# Side-chain changes in a minibinder against a calcineurin-like phosphoesterase

The target was a calcineurin-like phosphoesterase domain-containing protein from Paracoccaceae.

Target sequence: MANQTDGHRIYAIGDIHGCLDELTRVQKNIRQDLKNRPHPNPVTIYLGDFIDRGPDSRGVIDNLIAQDAAPNHTHMLFGNHDEMLLTYLKDATIPIRPNGPKINKIHWLHELGGGAETLRSYGVNGASFENPSAKQGEFIAALPDTHLQFFTNLELYIRLGSYLFVHAGINPDVALKDQTQDDLIWMREPFLSSDKDHGFTVVHGHTPVHAVENHGNRIAIDTGAVFGRYLSCLVLEDTDQSLLTDDGLKPCPPR

Starting binder: GAKTLDQLYKEFEETQAKYLAQKDFVEKYPGVEPKKNNQKLRDLFGDRANVFEQIITVMPQLEQ

Structure prediction before any mutation:
């Protein structure tokens, strides 16, 4: 029988949204778990949405770049908020979803987007969605080349064993090779309501839940850290599914 | 399951009203149970943000 995690212990981490203190706490818990339970092939997978809304987006990116410099074992996935930053760098006037309903005209810099908090973390203050171009030049100048490279190198998904890791989800009606970037980072329905057996279990963030949810065909791990809840760390090894907490491992909720 | 755009706009108006009322309360009464009331404000912001993102991800079929 094939190993469900392909010989790895996987630590999957939900949406961070600038919550540096939560990120460092989870990373400390991972280091302690590996000390208590050594493993030859650990992998850490961050599910995207590293920035926006929270207090220290720049600090989160600094932290993650330092993790990526360690030998192997880390994957950084691309979230829709990470795309919003890249869109802003290219054209500061583009709203979050330019082709959608009227409310889609809300800009990344609006509090619902959270981009003003990101710019502030880089020392760029006073950004306004009413004049979104005004601070673009300052932000371009403040953004280190290593940070730009971090965002441009984010991965759309990772397949390991019986698991697929992706920021938002998949379109259940198309094969994995035919998924669009937009679906992979924005998906909600019909993915969330689907009970389709994809042939793998999808581990995803993007849609906040109050606690980790296991639906069998998917595991939702965005537990709303930026909203004052907590940053989840799912641990997958062979057939075991656990949550890593300050008090050690707890069973992942059953389906 | 899937909500209509009209249902989502109604939910957005409801979550916005709750958020703004709580924001006004916290600003006027910062000393009243601040841990509890600031957490409630963060929860309401999250509820509003979640409905907003549902609205902007609605991709109705042509003439949807």
């Amino acid at each position: 029988m094939a190993n469900q995690t392909d010989g790895h212990r996987i630590y999957a981490i939900g949406d961070i949204h600038g919550c540096l203190d939560e990120l460092t706490r989870v990373q400390k818990n991972i280091r302690q778990d590996l000390k208590n339970r050594p493993h030859p092939n650990p992998v850490t997978i961050y599910l995207g949405d590293f920035i926006d809304r929270g207090p220290d987006s720049r600090g989160v990116i600094d932290n993650l770049i330092a993790q990526d410099a360690a030998p192997n074992h880390t994957h950084m996935l691309f979230g829709n908020h990470d795309e919003m930053l890249l869109t802003y760098l290219k054209d500061a006037t583009i709203p979050i979803r330019p082709n959608g309903p009227k409310i889609n005209k809300i800009h990344w810099l609006h509090e619902l987007g959270g981009g003003a908090e990101t710019l502030r973390s880089y020392g760029v203050n006073g950004a306004s969605f009413e004049n979104p171009s005004a601070k673009q030049g300052e932000f371009i100048a403040a953004l280190p080349d290593t940070h730009l490279q971090f965002f441009t190198n984010l991965e759309l998904y990772i397949r390991l064993g019986s698991y697929l890791f992706v920021h938002a989800g998949i379109n259940p009606d198309v094969a994995l090779k035919d998924q669009t970037q937009d679906d992979l980072i924005w998906m909600r329905e019909p993915f969330l309501s689907s009970d389709k057996d994809h042939g793998f279990t999808v581990v995803h963030g993007h849609t906040p839940v109050h606690a980790v949810e296991n639906h069998g065909n998917r595991i939702a791990i965005d537990t709303g850290a930026v909203f004052g809840r907590y940053l989840s760390c799912l641990v997958l090894e062979d057939t075991d599914q656990s949550l890593l907490t300050d008090d050690g491992l707890k069973p992942c909720p059953p389906r | 399951g899937a909500k209509t755009l009209d249902q989502l706009y109604k939910e957005f108006e409801e979550t916005q009203a709750k958020y703004l009322a709580q924001k006004d309360f916290v600003e006027k009464y910062p000393g009243v149970e601040p841990k509890k009331n600031n957490q409630k404000l963060r929860d309401l912001f999250g509820d509003r943000a979640n409905v907003f993102e549902q609205i902007i991800t609605v991709m109705p079929q042509l003439e949807q």

All structures and effects on binding were computed, not measured.

## Step 1. E53Q

Binder E53, in helix 2, formed salt bridges with the target's R53 and R188 and a hydrogen bond with its H81. Changing it to glutamine was predicted to weaken binding greatly, and the starting design was retained. No reliable pose emerged. Glutamine has nearly the same shape, so the arginines probably needed the negative charge.

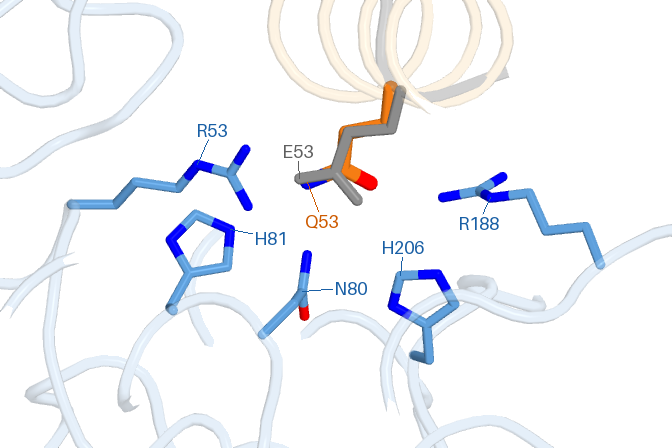
E53Q overlaid on the earlier pose, with the old side chain gray, the new one orange, and target residues including R53, H81 and R188 blue. Only one of the repeated predictions is pictured each time, with dashes for its possible hydrogen bonds; a bond that most other predictions lack is treated as absent in the text.

## Step 2. I56K

Binder I56 rested against target R97, N104 and W186. With lysine there, computed binding fell sharply, and the change was dropped. The binder could not be placed with confidence, perhaps because a positive charge beside R97 replaced nonpolar contact with W186.

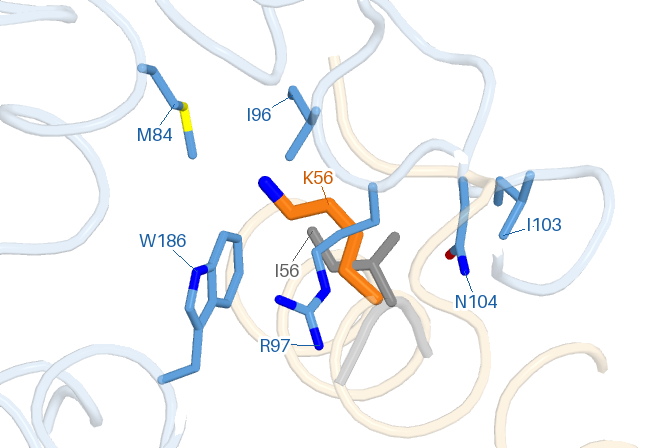
I56K overlaid on the earlier pose, near target R97, N104 and W186.

## Step 3. Y9F/Q54Y/T57Y

Binder Y9 touched target I103, Q54 lay against target R188, and T57 grazed target W186 and R188. The set was predicted to weaken binding severely and was discarded. Its pose was uncertain. The new tyrosines may have crowded W186 and R188, though neither was tested alone.

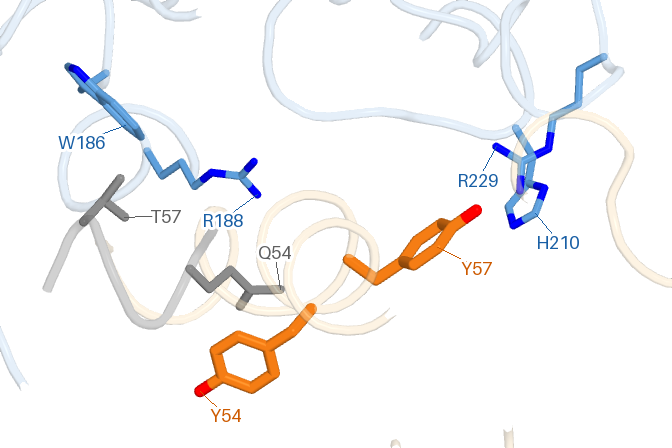
Q54Y/T57Y overlaid on the earlier pose, near target W186 and R188.

## Step 4. F52W

Binder F52 sat among the target's loop residues I96, I103, I106 and L112. Computed binding went up with tryptophan, making this the best design so far. W52 left I103 but kept the others, reached target H107, H110 and G113, and hydrogen-bonded to the backbone of target K105. Binder E53 also gained a hydrogen bond to target N80. The larger ring probably filled the loop's hollow more completely.

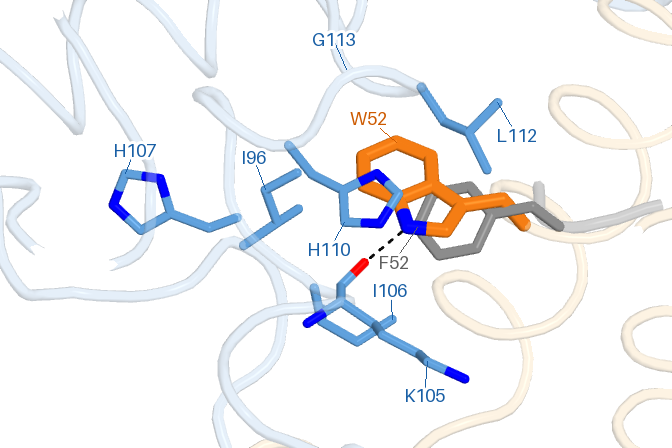
F52W among target I96, K105, I106, H107 and L112.

## Step 5. R42M

Binder R42 leaned on target F227. Methionine was predicted to weaken binding and was not kept. It touched target F227 and G228, while binder W52 lost target H110 and binder M59 lost target G100. Arginine may have suited the aromatic ring better, but the local contacts did not explain the decline.

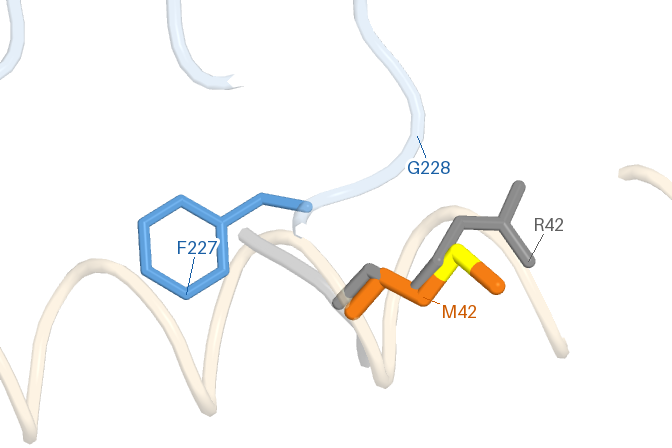
R42M beside target F227 and G228.

## Step 6. Q16E/V51L/P60M

Binder Q16, V51 and P60 had no lasting contact with the target. Computed binding rose greatly, and all three changes joined W52 in the best design so far.

Of the new residues, only M60 engaged the target, at R97, D182 and W186. Nearby, binder Q61 gained a hydrogen bond to the backbone of target E189, and binder E63 a salt bridge with target R97. Replacing proline may have steadied the end of helix 2 while adding contact surface, although the three contributions were not separated.

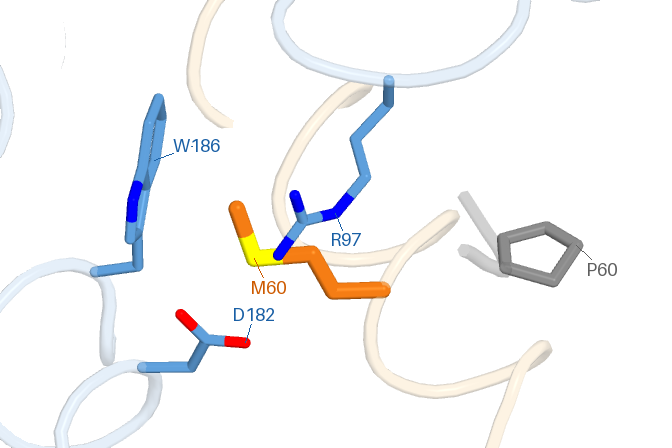
P60M near target R97, D182 and W186, with the old binder overlaid on the new pose.

## Step 7. A49D

Binder A49 only brushed target R53, L112 and F227. Aspartate sent computed binding steeply down, so alanine stayed. Although D49 formed a salt bridge with target R53, binder E53 lost its hydrogen bond to target N80, and binder F45 and W52 each lost some packing. A larger, charged residue here probably disturbed its neighbors.

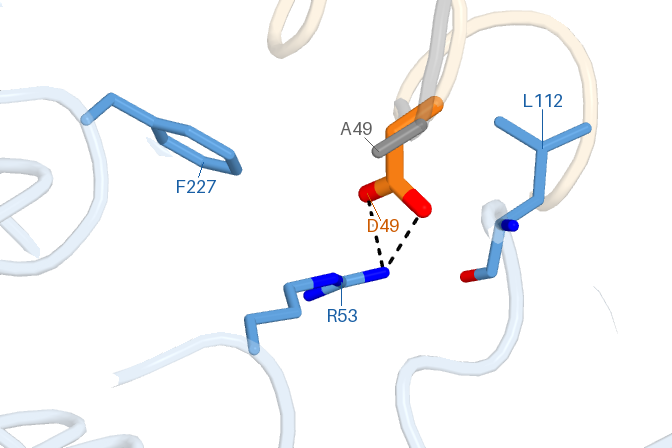
A49D beside target R53, L112 and F227.

## Step 8. E13Q/I55T/I56F

Binder E13 grazed target K102, I55 touched target I103, and I56 now lay against target I96, I106 and W186. Predicted binding was much weaker, and the set was rejected. No dependable pose was found. Threonine may have offered too little nonpolar surface, or phenylalanine too much bulk.

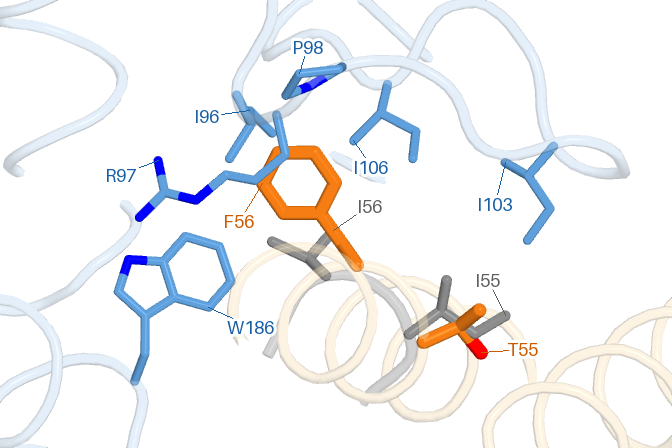
I55T/I56F overlaid on the earlier pose, near target I96, I103, I106 and W186.

## Step 9. Y9F

In helix 1, binder Y9 contacted target P101, K102 and I103. Removing its hydroxyl left computed binding about the same, and tyrosine was retained. F9 still met K102 and I103, suggesting that the hydroxyl mattered little and that the loss in step 3 came from the other changes.

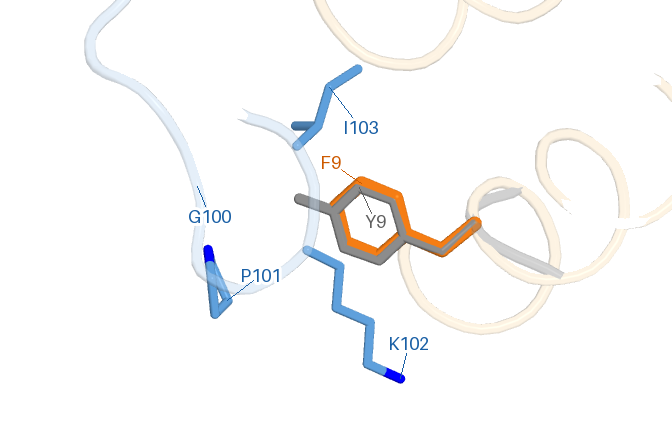
Y9F beside target P101, K102 and I103.

## Step 10. F45E

Binder F45 touched target E111, L112 and F227. Glutamate made little difference to predicted binding and was not adopted. Of those partners E45 kept only F227, so the ring's wider contacts appeared dispensable.

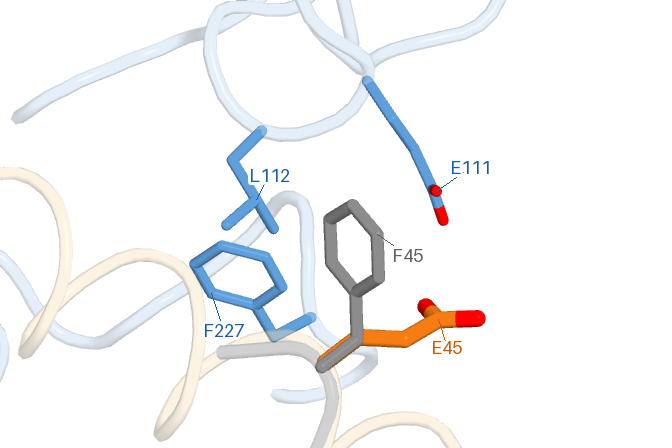
F45E near target E111, L112 and F227.

## Step 11. Q39E/F45V/N50T

Binder Q39 hydrogen-bonded to the backbone of target F227, F45 touched target E111, L112 and F227, and N50 hydrogen-bonded to target R188. Computed binding went down, and the set was dropped. E39 lost steady contact, V45 kept only F227, and T50 kept only a backbone hydrogen bond to R188. Since position 45 had tolerated glutamate, the missing hydrogen bonds seemed the likelier cause.

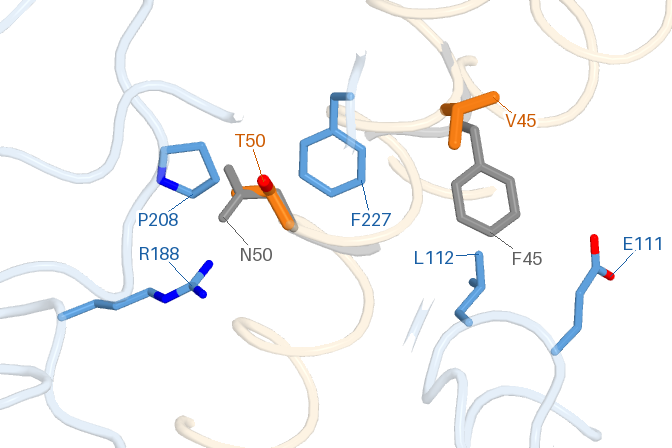
F45V/N50T near target E111, L112, R188 and F227.

## Step 12. R48N/A49D/I56N

Binder R48 formed a salt bridge with target E111, A49 skimmed target R53, L112 and F227, and I56 met target I96, I106 and W186. Together the changes were predicted to weaken binding greatly, and none was kept. The pose was unreliable. A49D had already been damaging alone; removing the charge at 48 and making 56 polar may have added to the cost.

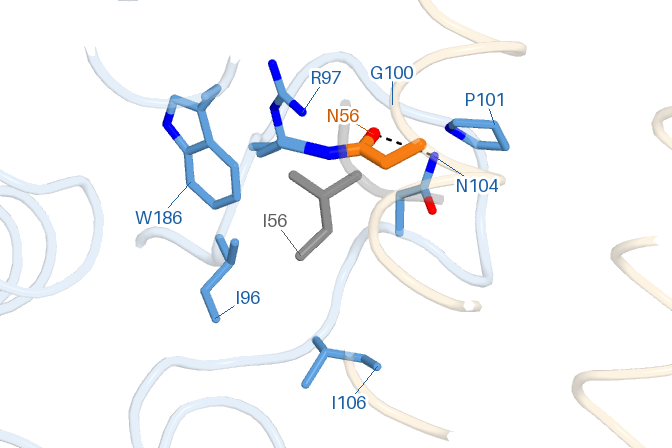
I56N near target I96, I106 and W186.

## Step 13. R42K/M60E/E63N

Binder R42 touched target F227, M60 lay across target R97, D182 and W186, and E63 paired with R97. Computed binding declined, leaving the best design so far in place. K42 still met F227, but E60 lost W186 and sat near the like charge of D182, while N63 lost the salt bridge. Either disruption could have contributed.

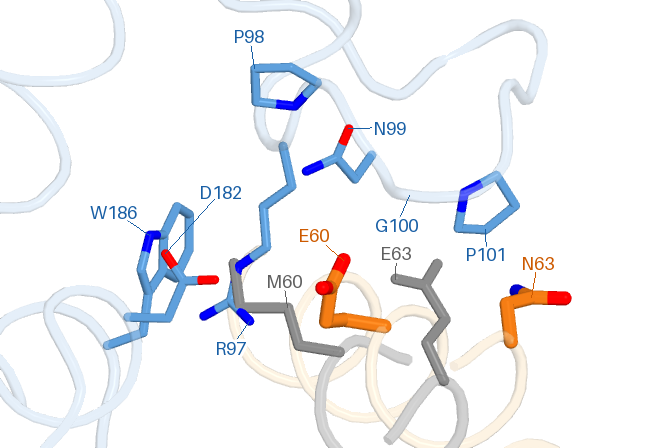
M60E/E63N near target R97, D182 and W186.

## Step 14. G46M/E53R/Q54E

Binder G46 lightly touched target F227, E53 engaged the target's R53, N80, H81, W186 and R188, and Q54 rested on R188. A large fall in computed binding ruled out the set. No trustworthy pose resulted. Repulsion between the new arginine and the target's arginines would fit step 1, though it was not isolated.

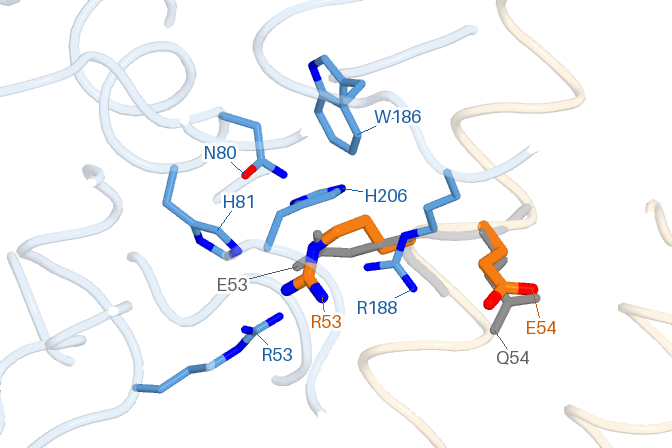
E53R/Q54E overlaid on the earlier pose, near target R53, H81 and R188.

## Step 15. E13D

Binder E13 made only glancing contact with target K102. Predicted binding was essentially unchanged by aspartate, and glutamate stayed. D13 formed a salt bridge with K102, but such pairs often yield little when water competes for both charges.

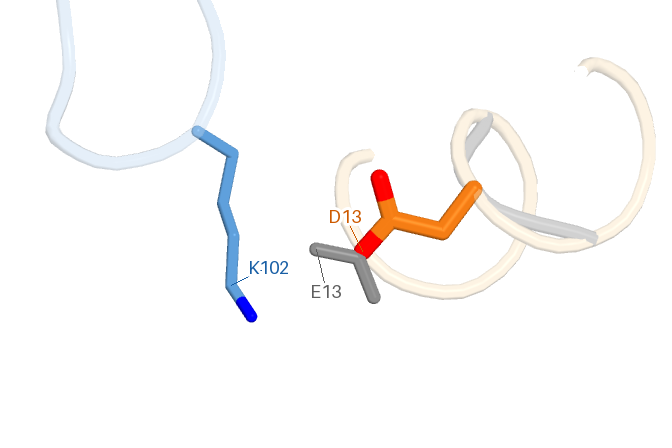
E13D beside target K102.

## Step 16. Y9W/F12L/I56V

Binder Y9 touched target P101, K102 and I103; F12 met target I103 and L112; and I56 met target I96, I106 and W186. Computed binding held roughly level, and the changes were not carried forward. W9 contacted target K102, K105 and I106, L12 scarcely reached L112, and V56 kept I106 and W186. These nonpolar replacements seemed tolerable, although gains and losses may have cancelled.

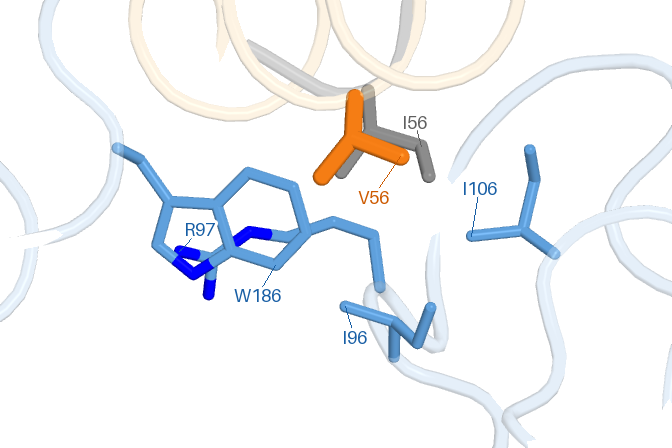
I56V near target I96, I106 and W186.

## Step 17. F12L/E53Y/E63R

Binder F12 rested on target I103 and L112, E53 bridged the target's R53 and R188, and E63 paired with target R97. The combination was predicted to weaken binding sharply and was discarded. Y53 hydrogen-bonded to target R53 and H81 but made no salt bridges, L12 lost steady contact, and R63 only grazed target N99. Lost charge pairing was the likeliest reason, since F12L had been tolerated within step 16.

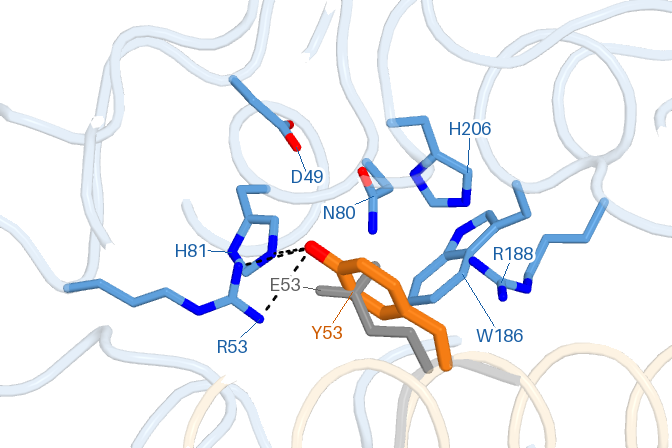
E53Y among target R53, H81, W186 and R188.

## The final design and what the predictions favored

The best design overall came from step 6 and carried Q16E/V51L/F52W/P60M. Its predicted binding was far stronger than the starting binder's, and its interface was modelled with confidence.

Final binder: GAKTLDQLYKEFEETEAKYLAQKDFVEKYPGVEPKKNNQKLRDLFGDRANLWEQIITVMMQLEQ

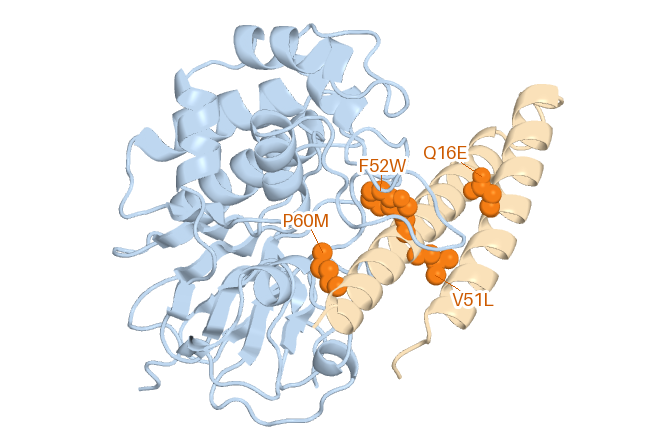
The final complex, with the target pale blue, the binder pale orange and the changed side chains as orange spheres.

The predictions favored an interface carried mainly by helix 2. At its center they preferred glutamate at 53, facing the target's R53 and R188; tryptophan at 52, against target I96, I106 and L112; and a compact nonpolar residue at 56, beside target W186. Combined changes supported, less directly, methionine at 60, an acid at 63 near target R97, and hydrogen-bonding amides at 39 and 50. Arginine was preferred to methionine at 42, whereas positions 9, 13 and 45 tolerated substitution.

The changes to avoid, by these predictions, were removing the negative charge at 53, placing lysine at 56 and replacing the small alanine at 49 with aspartate. Paired tyrosines at 54 and 57, and an acid at 60 beside target D182, were also suspect.